A phenylalanine on a helix of the target, a GIY-YIG domain-containing protein from Bacteroidota, offered an aromatic surface to the first heavy-chain loop of an antibody Fv. From there the site extended across a neighbouring helix to a strand and an acidic loop. All structures and outcomes here were computed rather than measured, so experiments might disagree.

Target sequence: MTYHVYVLHSEKFDKIYVGMTSDLERRVFAHNNLPKGWTKSFRPWKLIFSETFEEKAEALRREKALKSHQGRDFIRNHILHR

Starting Fv: VH: QVQLQESGPGLVKPSETLSLTCTVSGFPIDFNSLHWVRQAPGKGLEWLGVIRYDGRTRYNTPFTSRLTISVDTSKNQFSLKLSSVTAADTAVYYCARADHNAFDHWGQGTLVTVSS VL: EIVLTQSPDFQSVTPKEKVTITCRASQSVRSLLHWYQQKPDQSPKLLIKHVSESVSGIPSRFSGSGSGTDFTLTINSLEAEDAATYYCQQSHSYPFTFGQGTKLEIK

Co-folded model of the target and the binder:
């Protein structure tokens, strides 16, 4: 089973979402198109970062790291601002 | 200004250990992953492995017994060691950073020749 | 291991023509398929990420399409500087793999 940690950006609202999934394409589609979740209020979402993991525990640890202060700085300074 | 630069000996004798360094700047070395990729002369690209932000590694299957990738955060350096080399290991070796697991920044590459 | 098979291996093309290169995966890589250009004696250069997303600094004549197992890189009006070898790469599953490459030459 392959797991993906991902980061979405809502350019219109300048919001960041970090998540983990086994099906990246379906999950990004859901954030932009399906009727549930708080993220529907900030559409559209663009996938700006992802990483692939073989183990769920590794993916969950990375997701937590990306949600931290260091993770937010990384996303803002090195992913969004290039 | 992300920068990556490979360095190391250009010539290695058969059965010895190939050892390369990738010096990096412009991104947080302890919060990123770094990959090694090689290309034999006239051939395609071959992914060797990755060292992740937390120091964990994953190697391509043919190299699991011979390859070591490591990091020295105090020097902003990643290292590759490949033991028991043969002529088949002659290649240009690249270090690369991934964005969305796509390699958006590459070093210039360094040719390593395995020869007596 | 996911094998990527490109077609063609080699193509000689006239400037200004539209060029199409295909990449076929042995199993679905979903949208985690990327394209690189490599000129002689140079490092690979990322052209397209996630099937069709543009990369800063890459001419708009380069575009990508496809999904799942079948992907296409298109050069919509070939220029002489586009003579190079092109690779697809998947990042859906370890080990990451590259296609065997497609060499483009200018007639």
């Amino acid at each position: 089973m392959t797991y993906h940690v991902y980061v979405l950006h809502s350019e219109k609202f300048d919001k960041i979402y970090v998540g983990m999934t086994s099906d990246l394409e379906r999950r990004v589609f859901a954030h932009n198109n399906l009727p549930k979740g708080w993220t529907k209020s900030f559409r559209p979402w663009k996938l700006i970062f992802s990483e692939t993991f073989e183990e769920k525990a590794e993916a969950l640890r990375r997701e937590k790291a990306l949600k931290s202060h260091q993770g937010r700085d990384f996303i803002r300074n090195h992913i969004l601002h290039r | 200004q992300v920068q990556l630069q490979e360095s190391g000996p250009g010539l290695v004798k058969p059965s010895e250990t190939l050892s390369l360094t990738c010096t990096v700047s412009g991104f947080p070395i302890d919060f990123n992953s770094l990959h090694w990729v090689r290309q034999a002369p006239g051939k395609g690209l071959e992914w060797l492995g990755v060292i992740r932000y937390d120091g964990r590694t994953r190697y391509n299957t043919p190299f699991t017994s011979r390859l070591t990738i490591s990091v020295d955060t105090s020097k902003n350096q990643f290292s590759l060691k490949l033991s028991s080399v043969t002529a088949a290991d002659t290649a240009v070796y690249y270090c690369a950073r991934a964005d969305h697991n796509a390699f958006d920044h590459w070093g210039q590459g360094t040719l390593v020749t395995v020869s007596s | 291991e996911i094998v990527l098979t490109q077609s063609p291996d080699f193509q000689s093309v006239t400037p200004k023509e539209k060029v199409t290169i295909t990449c076929r995966a042995s199993q679905s890589v979903r949208s985690l398929l990327h394209w690189y250009q490599q000129k002689p004696d140079q490092s690979p250069k990322l052209l397209i990420k996630h099937v069709s997303e543009s990369v800063s600094g890459i001419p708009s004549r380069f575009s990508g399409s496809g999904s799942g197992t079948d992907f296409t890189l298109t050069i919509n009006s070939l220029e002489a500087e586009d003579a190079a070898t092109y690779y697809c790469q998947q990042s859906h599953s370890y080990p990451f793999t590259f296609g065997q490459g497609t060499k483009l030459e200018i007639k």

Numbering runs sequentially along each chain, without an antibody numbering scheme. Each mutant was compared with the reference, the best design up to that point, beginning with the starting Fv.

## Mutant 1: heavy-chain F31Y

Heavy-chain F31 in CDR-H1 rested against that phenylalanine, target F74, along with R62, A65, L66, Q70 and G71, and its backbone hydrogen-bonded to R62. With F31Y, the complex was predicted to be less stable. The tyrosine could not be placed reliably, leaving no contacts to explain the result.

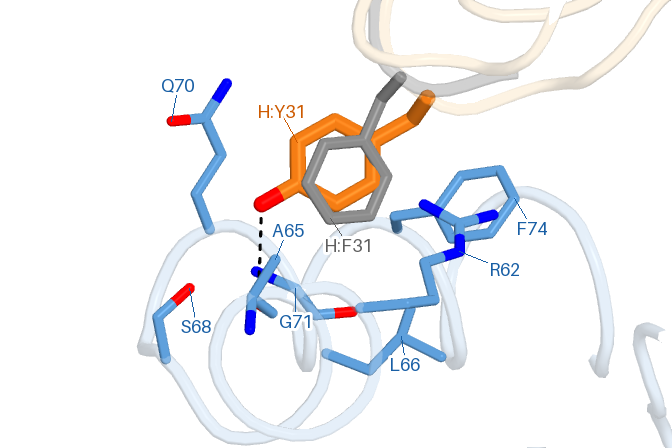
Heavy-chain F31Y near target R62, L66 and F74, with the old side chain gray, the new one orange and target residues blue. These views use one predicted model apiece and draw its polar contacts as dashes; the text follows the consensus of the predictions, so the two can differ.

## Mutant 2: light-chain Y94L

Light-chain Y94 in CDR-L3 lay against target T52 and E54 and hydrogen-bonded to the T52 backbone. The Y94L mutant was expected to bind far more tightly than the reference, and replaced it.

Leucine kept only the E54 contact. Heavy-chain R52 traded its salt bridge with target E58 for a hydrogen bond to the T52 backbone, heavy-chain Y53 reached target A65, and heavy-chain N101 gained a hydrogen bond to target S50. The smaller side chain may have let the heavy-chain loops settle more favorably.

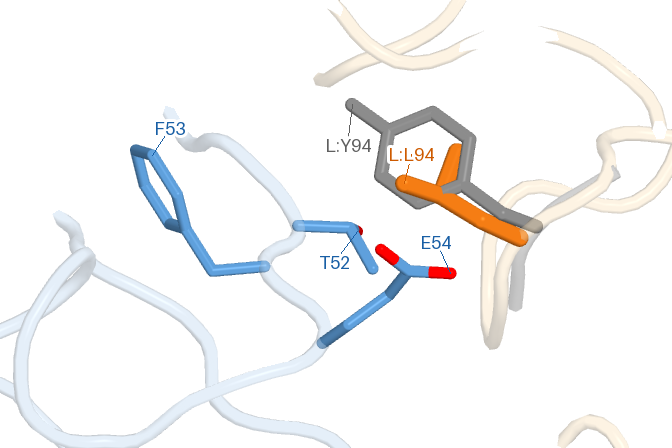
Light-chain Y94L beside target T52, F53 and E54.

## Mutant 3: heavy-chain N101Y

Heavy-chain N101 in CDR-H3 hydrogen-bonded to the backbones and side chains of target S50 and T52 and touched E51. For predicted binding, N101Y was very harmful. Tyrosine leaned on target L47 and S50 with none of those bonds, suggesting that bulk was a poor exchange for an amide paired with the strand.

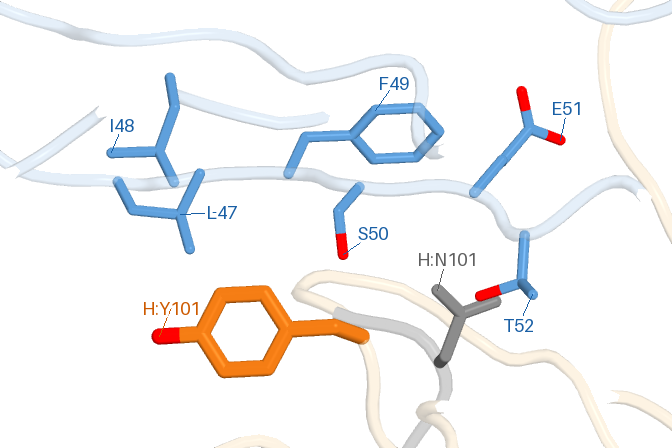
Heavy-chain N101Y along the target strand from L47 to T52.

## Mutant 4: light-chain R30G

Light-chain R30 in CDR-L1 formed a salt bridge with target D23. In the model, R30G appeared to boost binding, and it was carried forward. Glycine only grazed target E25, but the backbone of light-chain H92 gained a hydrogen bond to target H4. A local adjustment may have outweighed the salt bridge, since charge pairs often contribute little when exposed to water.

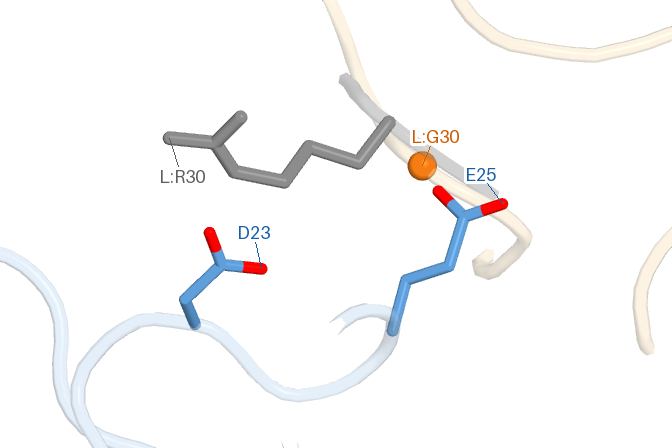
Light-chain R30G near target D23 and E25.

## Mutant 5: heavy-chain R52Y

Heavy-chain R52 in CDR-H2 hydrogen-bonded to the target T52 backbone and lay against F53. R52Y was computed to be roughly neutral, so arginine stayed. Tyrosine reproduced both contacts, which suggested that a hydrogen-bond donor with some packing surface sufficed, charged or not.

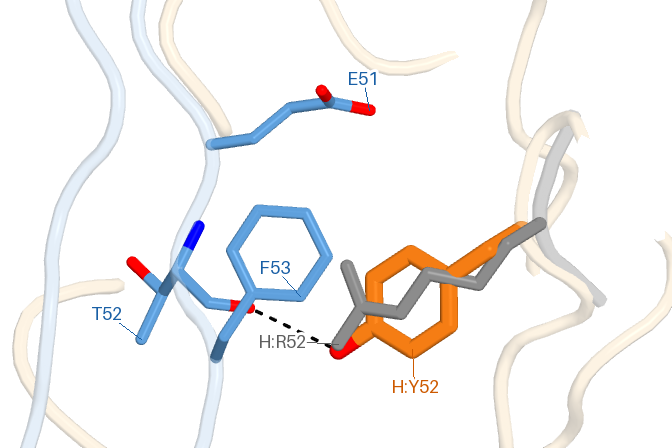
Heavy-chain R52Y beside target E51, T52 and F53.

## Mutant 6: heavy-chain F31Y

F31Y was next tried on the reference carrying both light-chain substitutions, where heavy-chain F31 still nestled among the same target helix residues. The complex was predicted to be much less stable. Tyrosine kept the backbone bond to target R62, touched F74 and hydrogen-bonded to Q70, but lost packing against R62, A65, L66 and G71. Its hydroxyl probably drew the ring away from this largely nonpolar patch.

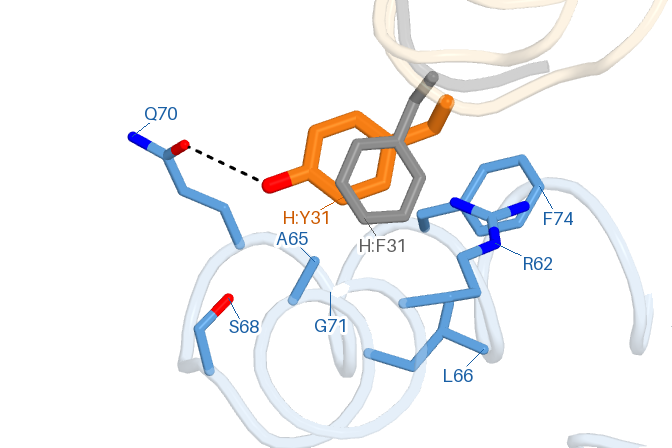
Heavy-chain F31Y among target R62, A65, L66, Q70 and F74.

## Mutant 7: heavy-chain Y53E+N101Q

Heavy-chain Y53 in CDR-H2 touched target R62 and A65, while heavy-chain N101 hydrogen-bonded to target S50 and T52. The Y53E+N101Q mutant was expected to bind about as tightly as the reference, which was retained.

Glutamate lost A65 but formed a salt bridge with R62, and glutamine preserved the bonds to S50 and T52. Heavy-chain H100 also gained contacts with target L47 and S50. Both substitutions may have been tolerated, or their effects may have cancelled.

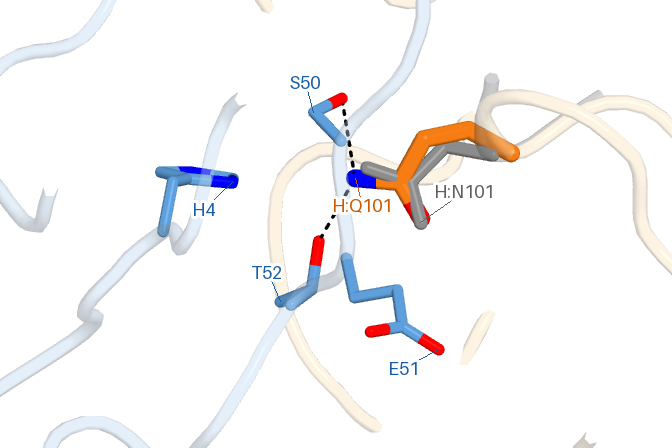
Heavy-chain N101Q near target H4, S50, E51 and T52.

## Mutant 8: heavy-chain N101H

N101H put an imidazole ring in place of the heavy-chain amide that bonded to target S50 and T52. For modelled binding, it was harmful. Histidine turned toward target I48 and F49, bonding to the I48 backbone, and light-chain E53 gained a salt bridge with target K46. These contacts apparently did not repay the loss of the original bonds.

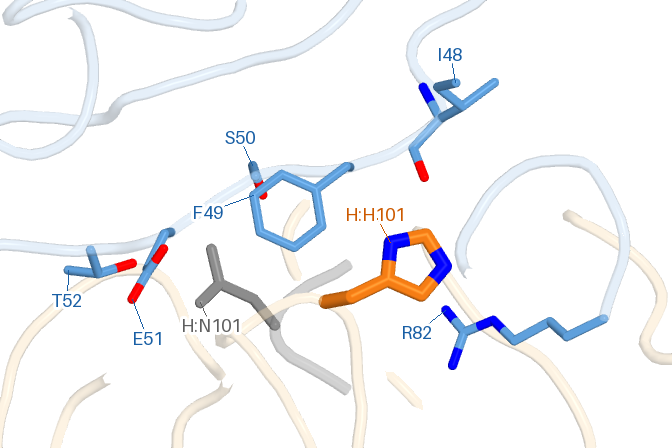
Heavy-chain N101H along target I48 to T52.

## Mutant 9: light-chain H92L

Light-chain H92 in CDR-L3 hydrogen-bonded through its backbone to target H4. In the prediction, H92L appeared to compromise binding. The bond disappeared, and leucine merely brushed target T2, H4 and T52. Side chains influence where their backbone sits, which may explain the loss.

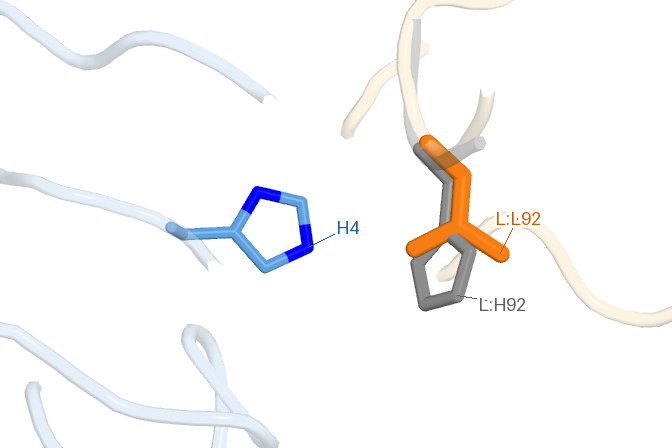
Light-chain H92L beside target H4.

## Mutant 10: light-chain S31N+L94I

Light-chain S31 in CDR-L1 scarcely reached target E25, and light-chain L94 rested on target E54. S31N+L94I was predicted to be detrimental. Asparagine made fuller contact with E25, isoleucine kept E54, and light-chain E53 paired with target K46. However, light-chain H92 lost its bond to target H4, a plausible cost that could not be assigned to either substitution alone.

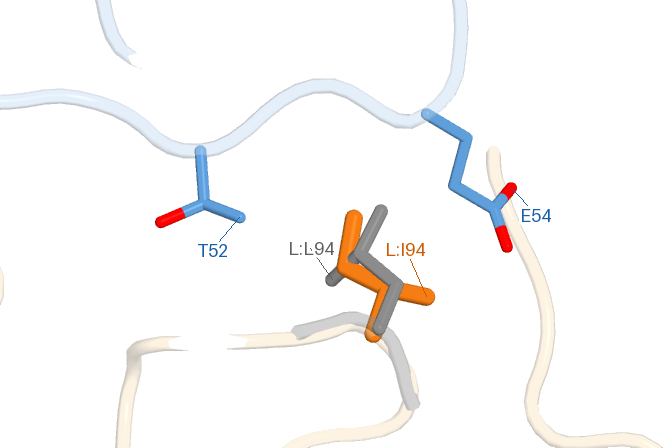
Light-chain L94I near target T52 and E54.

## Mutant 11: heavy-chain F31L

F31L exchanged the heavy-chain ring lying among target R62, A65, L66, Q70, G71 and F74 for a smaller, branched side chain. The modelled complex was far less stable. Only the backbone bond to R62 and the contact with F74 survived. Hydrophobicity alone seemed insufficient without the size to span the patch.

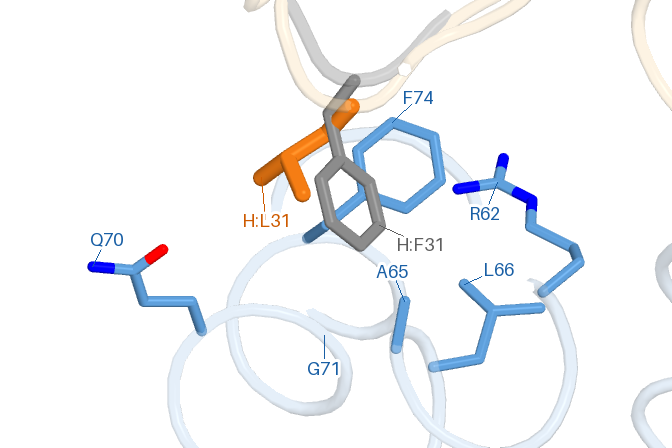
Heavy-chain F31L among target R62, A65, L66 and F74.

## Mutant 12: heavy-chain R58W

Heavy-chain R58 in CDR-H2 formed salt bridges with target E54, E55 and E58. The R58W mutant was expected to bind about as well as the reference and was not kept. Tryptophan lay against target E54, and heavy-chain R56 came to touch target E58. New packing may have balanced the lost charge pairs.

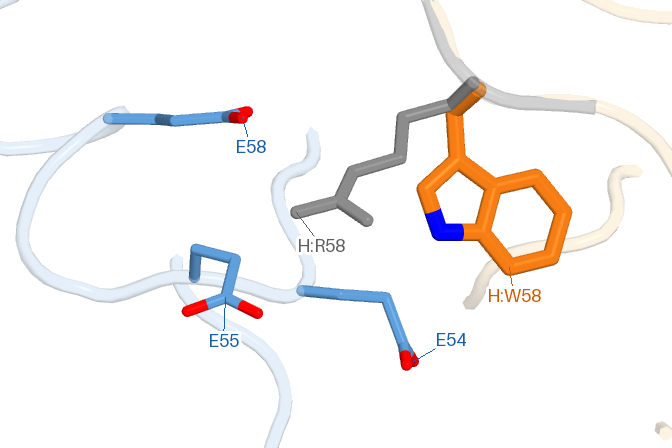
Heavy-chain R58W beside target E54, E55 and E58.

## Mutant 13: heavy-chain R56D

Heavy-chain R56 in CDR-H2 sat near another positive charge, target R61. For computed binding, the charge reversal R56D was harmful. Aspartate met a like charge of its own in target E58. Heavy-chain R58 also lost its salt bridge to target E55, although heavy-chain R52 regained one with target E58. The acidic surroundings probably mattered more than relief from R61.

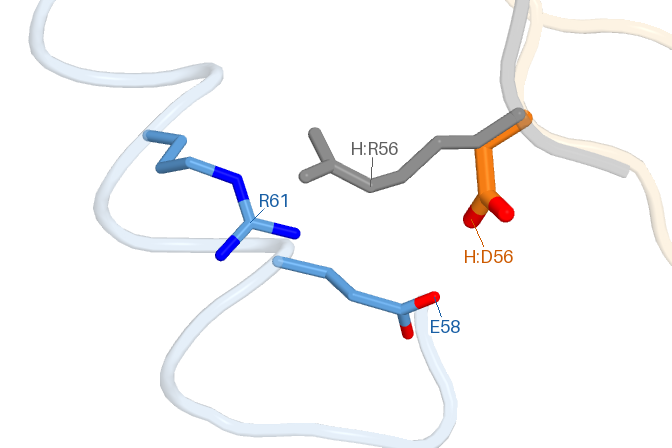
Heavy-chain R56D near target E58 and R61.

## Mutant 14: heavy-chain N101Y

N101Y returned with light-chain R30G now present, again replacing the heavy-chain amide bonded to target S50 and T52. In the model, it appeared to weaken binding. Tyrosine touched target L47, F49 and S50 without hydrogen bonding. As with histidine, the ring seemed unable to adopt the amide's bonding geometry.

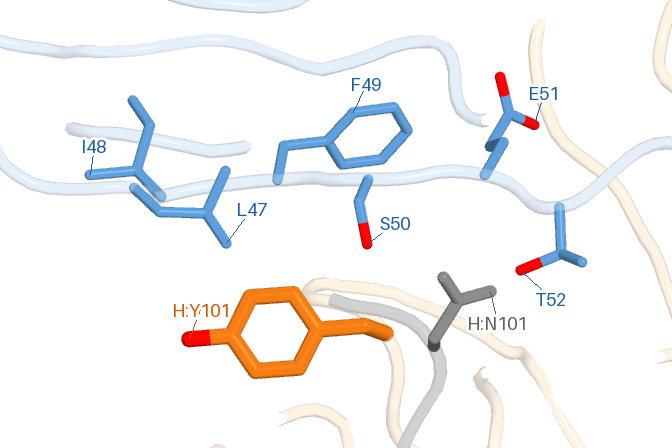
Heavy-chain N101Y beside target L47, F49, S50 and T52.

## Mutant 15: heavy-chain F31W+D99F

Heavy-chain F31 occupied the helical patch by target F74, while heavy-chain D99 in CDR-H3 only skimmed target I48, F49 and I79. F31W+D99F was predicted to be beneficial, and this mutant became the reference.

Tryptophan kept the backbone bond to target R62 and covered A65, L66, Q70, G71 and F74. The new phenylalanine pressed against target F49 and I79, and heavy-chain H100 gained packing with target L47 and hydrogen bonds to S50. Replacing a charge beside nonpolar residues with a ring plausibly helped, but neither substitution was tested alone.

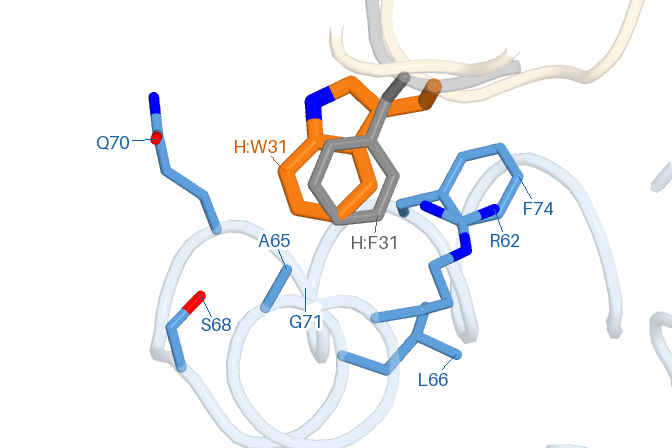
Heavy-chain F31W among target R62, A65, L66, Q70 and F74.

## Mutant 16: light-chain S93R

Light-chain S93 in CDR-L3 hydrogen-bonded to target T2. With S93R, the complex was predicted to be about as stable as before, so serine remained. Arginine made only glancing contact with target T2 and T52. Possibly in compensation, light-chain H92 engaged target T2, and heavy-chain N101 bonded to the target T52 backbone.

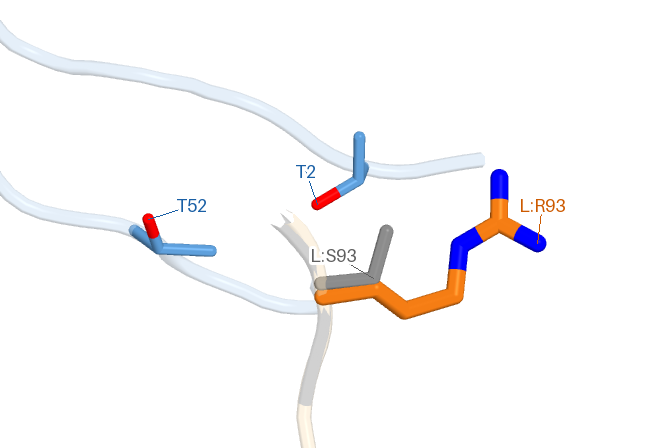
Light-chain S93R near target T2 and T52.

## What the predictions favored

The best design was mutant 15, carrying heavy-chain F31W+D99F and light-chain R30G+Y94L. It was predicted to bind far better than the starting Fv, with a confidently modelled interface.

Final Fv: VH: QVQLQESGPGLVKPSETLSLTCTVSGFPIDWNSLHWVRQAPGKGLEWLGVIRYDGRTRYNTPFTSRLTISVDTSKNQFSLKLSSVTAADTAVYYCARAFHNAFDHWGQGTLVTVSS VL: EIVLTQSPDFQSVTPKEKVTITCRASQSVGSLLHWYQQKPDQSPKLLIKHVSESVSGIPSRFSGSGSGTDFTLTINSLEAEDAATYYCQQSHSLPFTFGQGTKLEIK

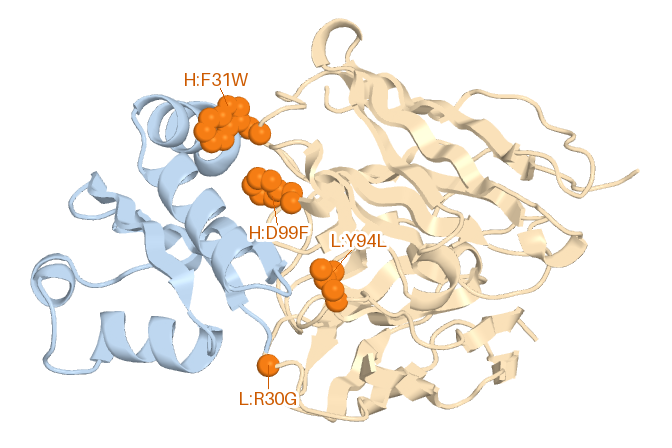
The final complex, with the target pale blue, the binder pale orange and side chains that differ from the start shown as orange spheres.

Heavy-chain positions 31 and 101 appeared to carry the interface. At 31, the predictions favored a large aromatic side chain without a hydroxyl, set against target A65, L66 and F74. Phenylalanine served, as did tryptophan when accompanied by heavy-chain F99 against target F49 and I79. At 101, they favored an amide bonded to target S50 and T52, either asparagine or, on the evidence of a double mutant, perhaps glutamine.

In the light chain, they preferred leucine over tyrosine at 94, glycine over arginine at 30, and histidine at 92 with its backbone bond to target H4. Heavy-chain 52 and 58 and light-chain 93 tolerated the alternatives tried. The predictions argued against tyrosine or leucine at heavy-chain 31, tyrosine or histidine at heavy-chain 101, aspartate at heavy-chain 56, and light-chain changes that broke the bond to target H4.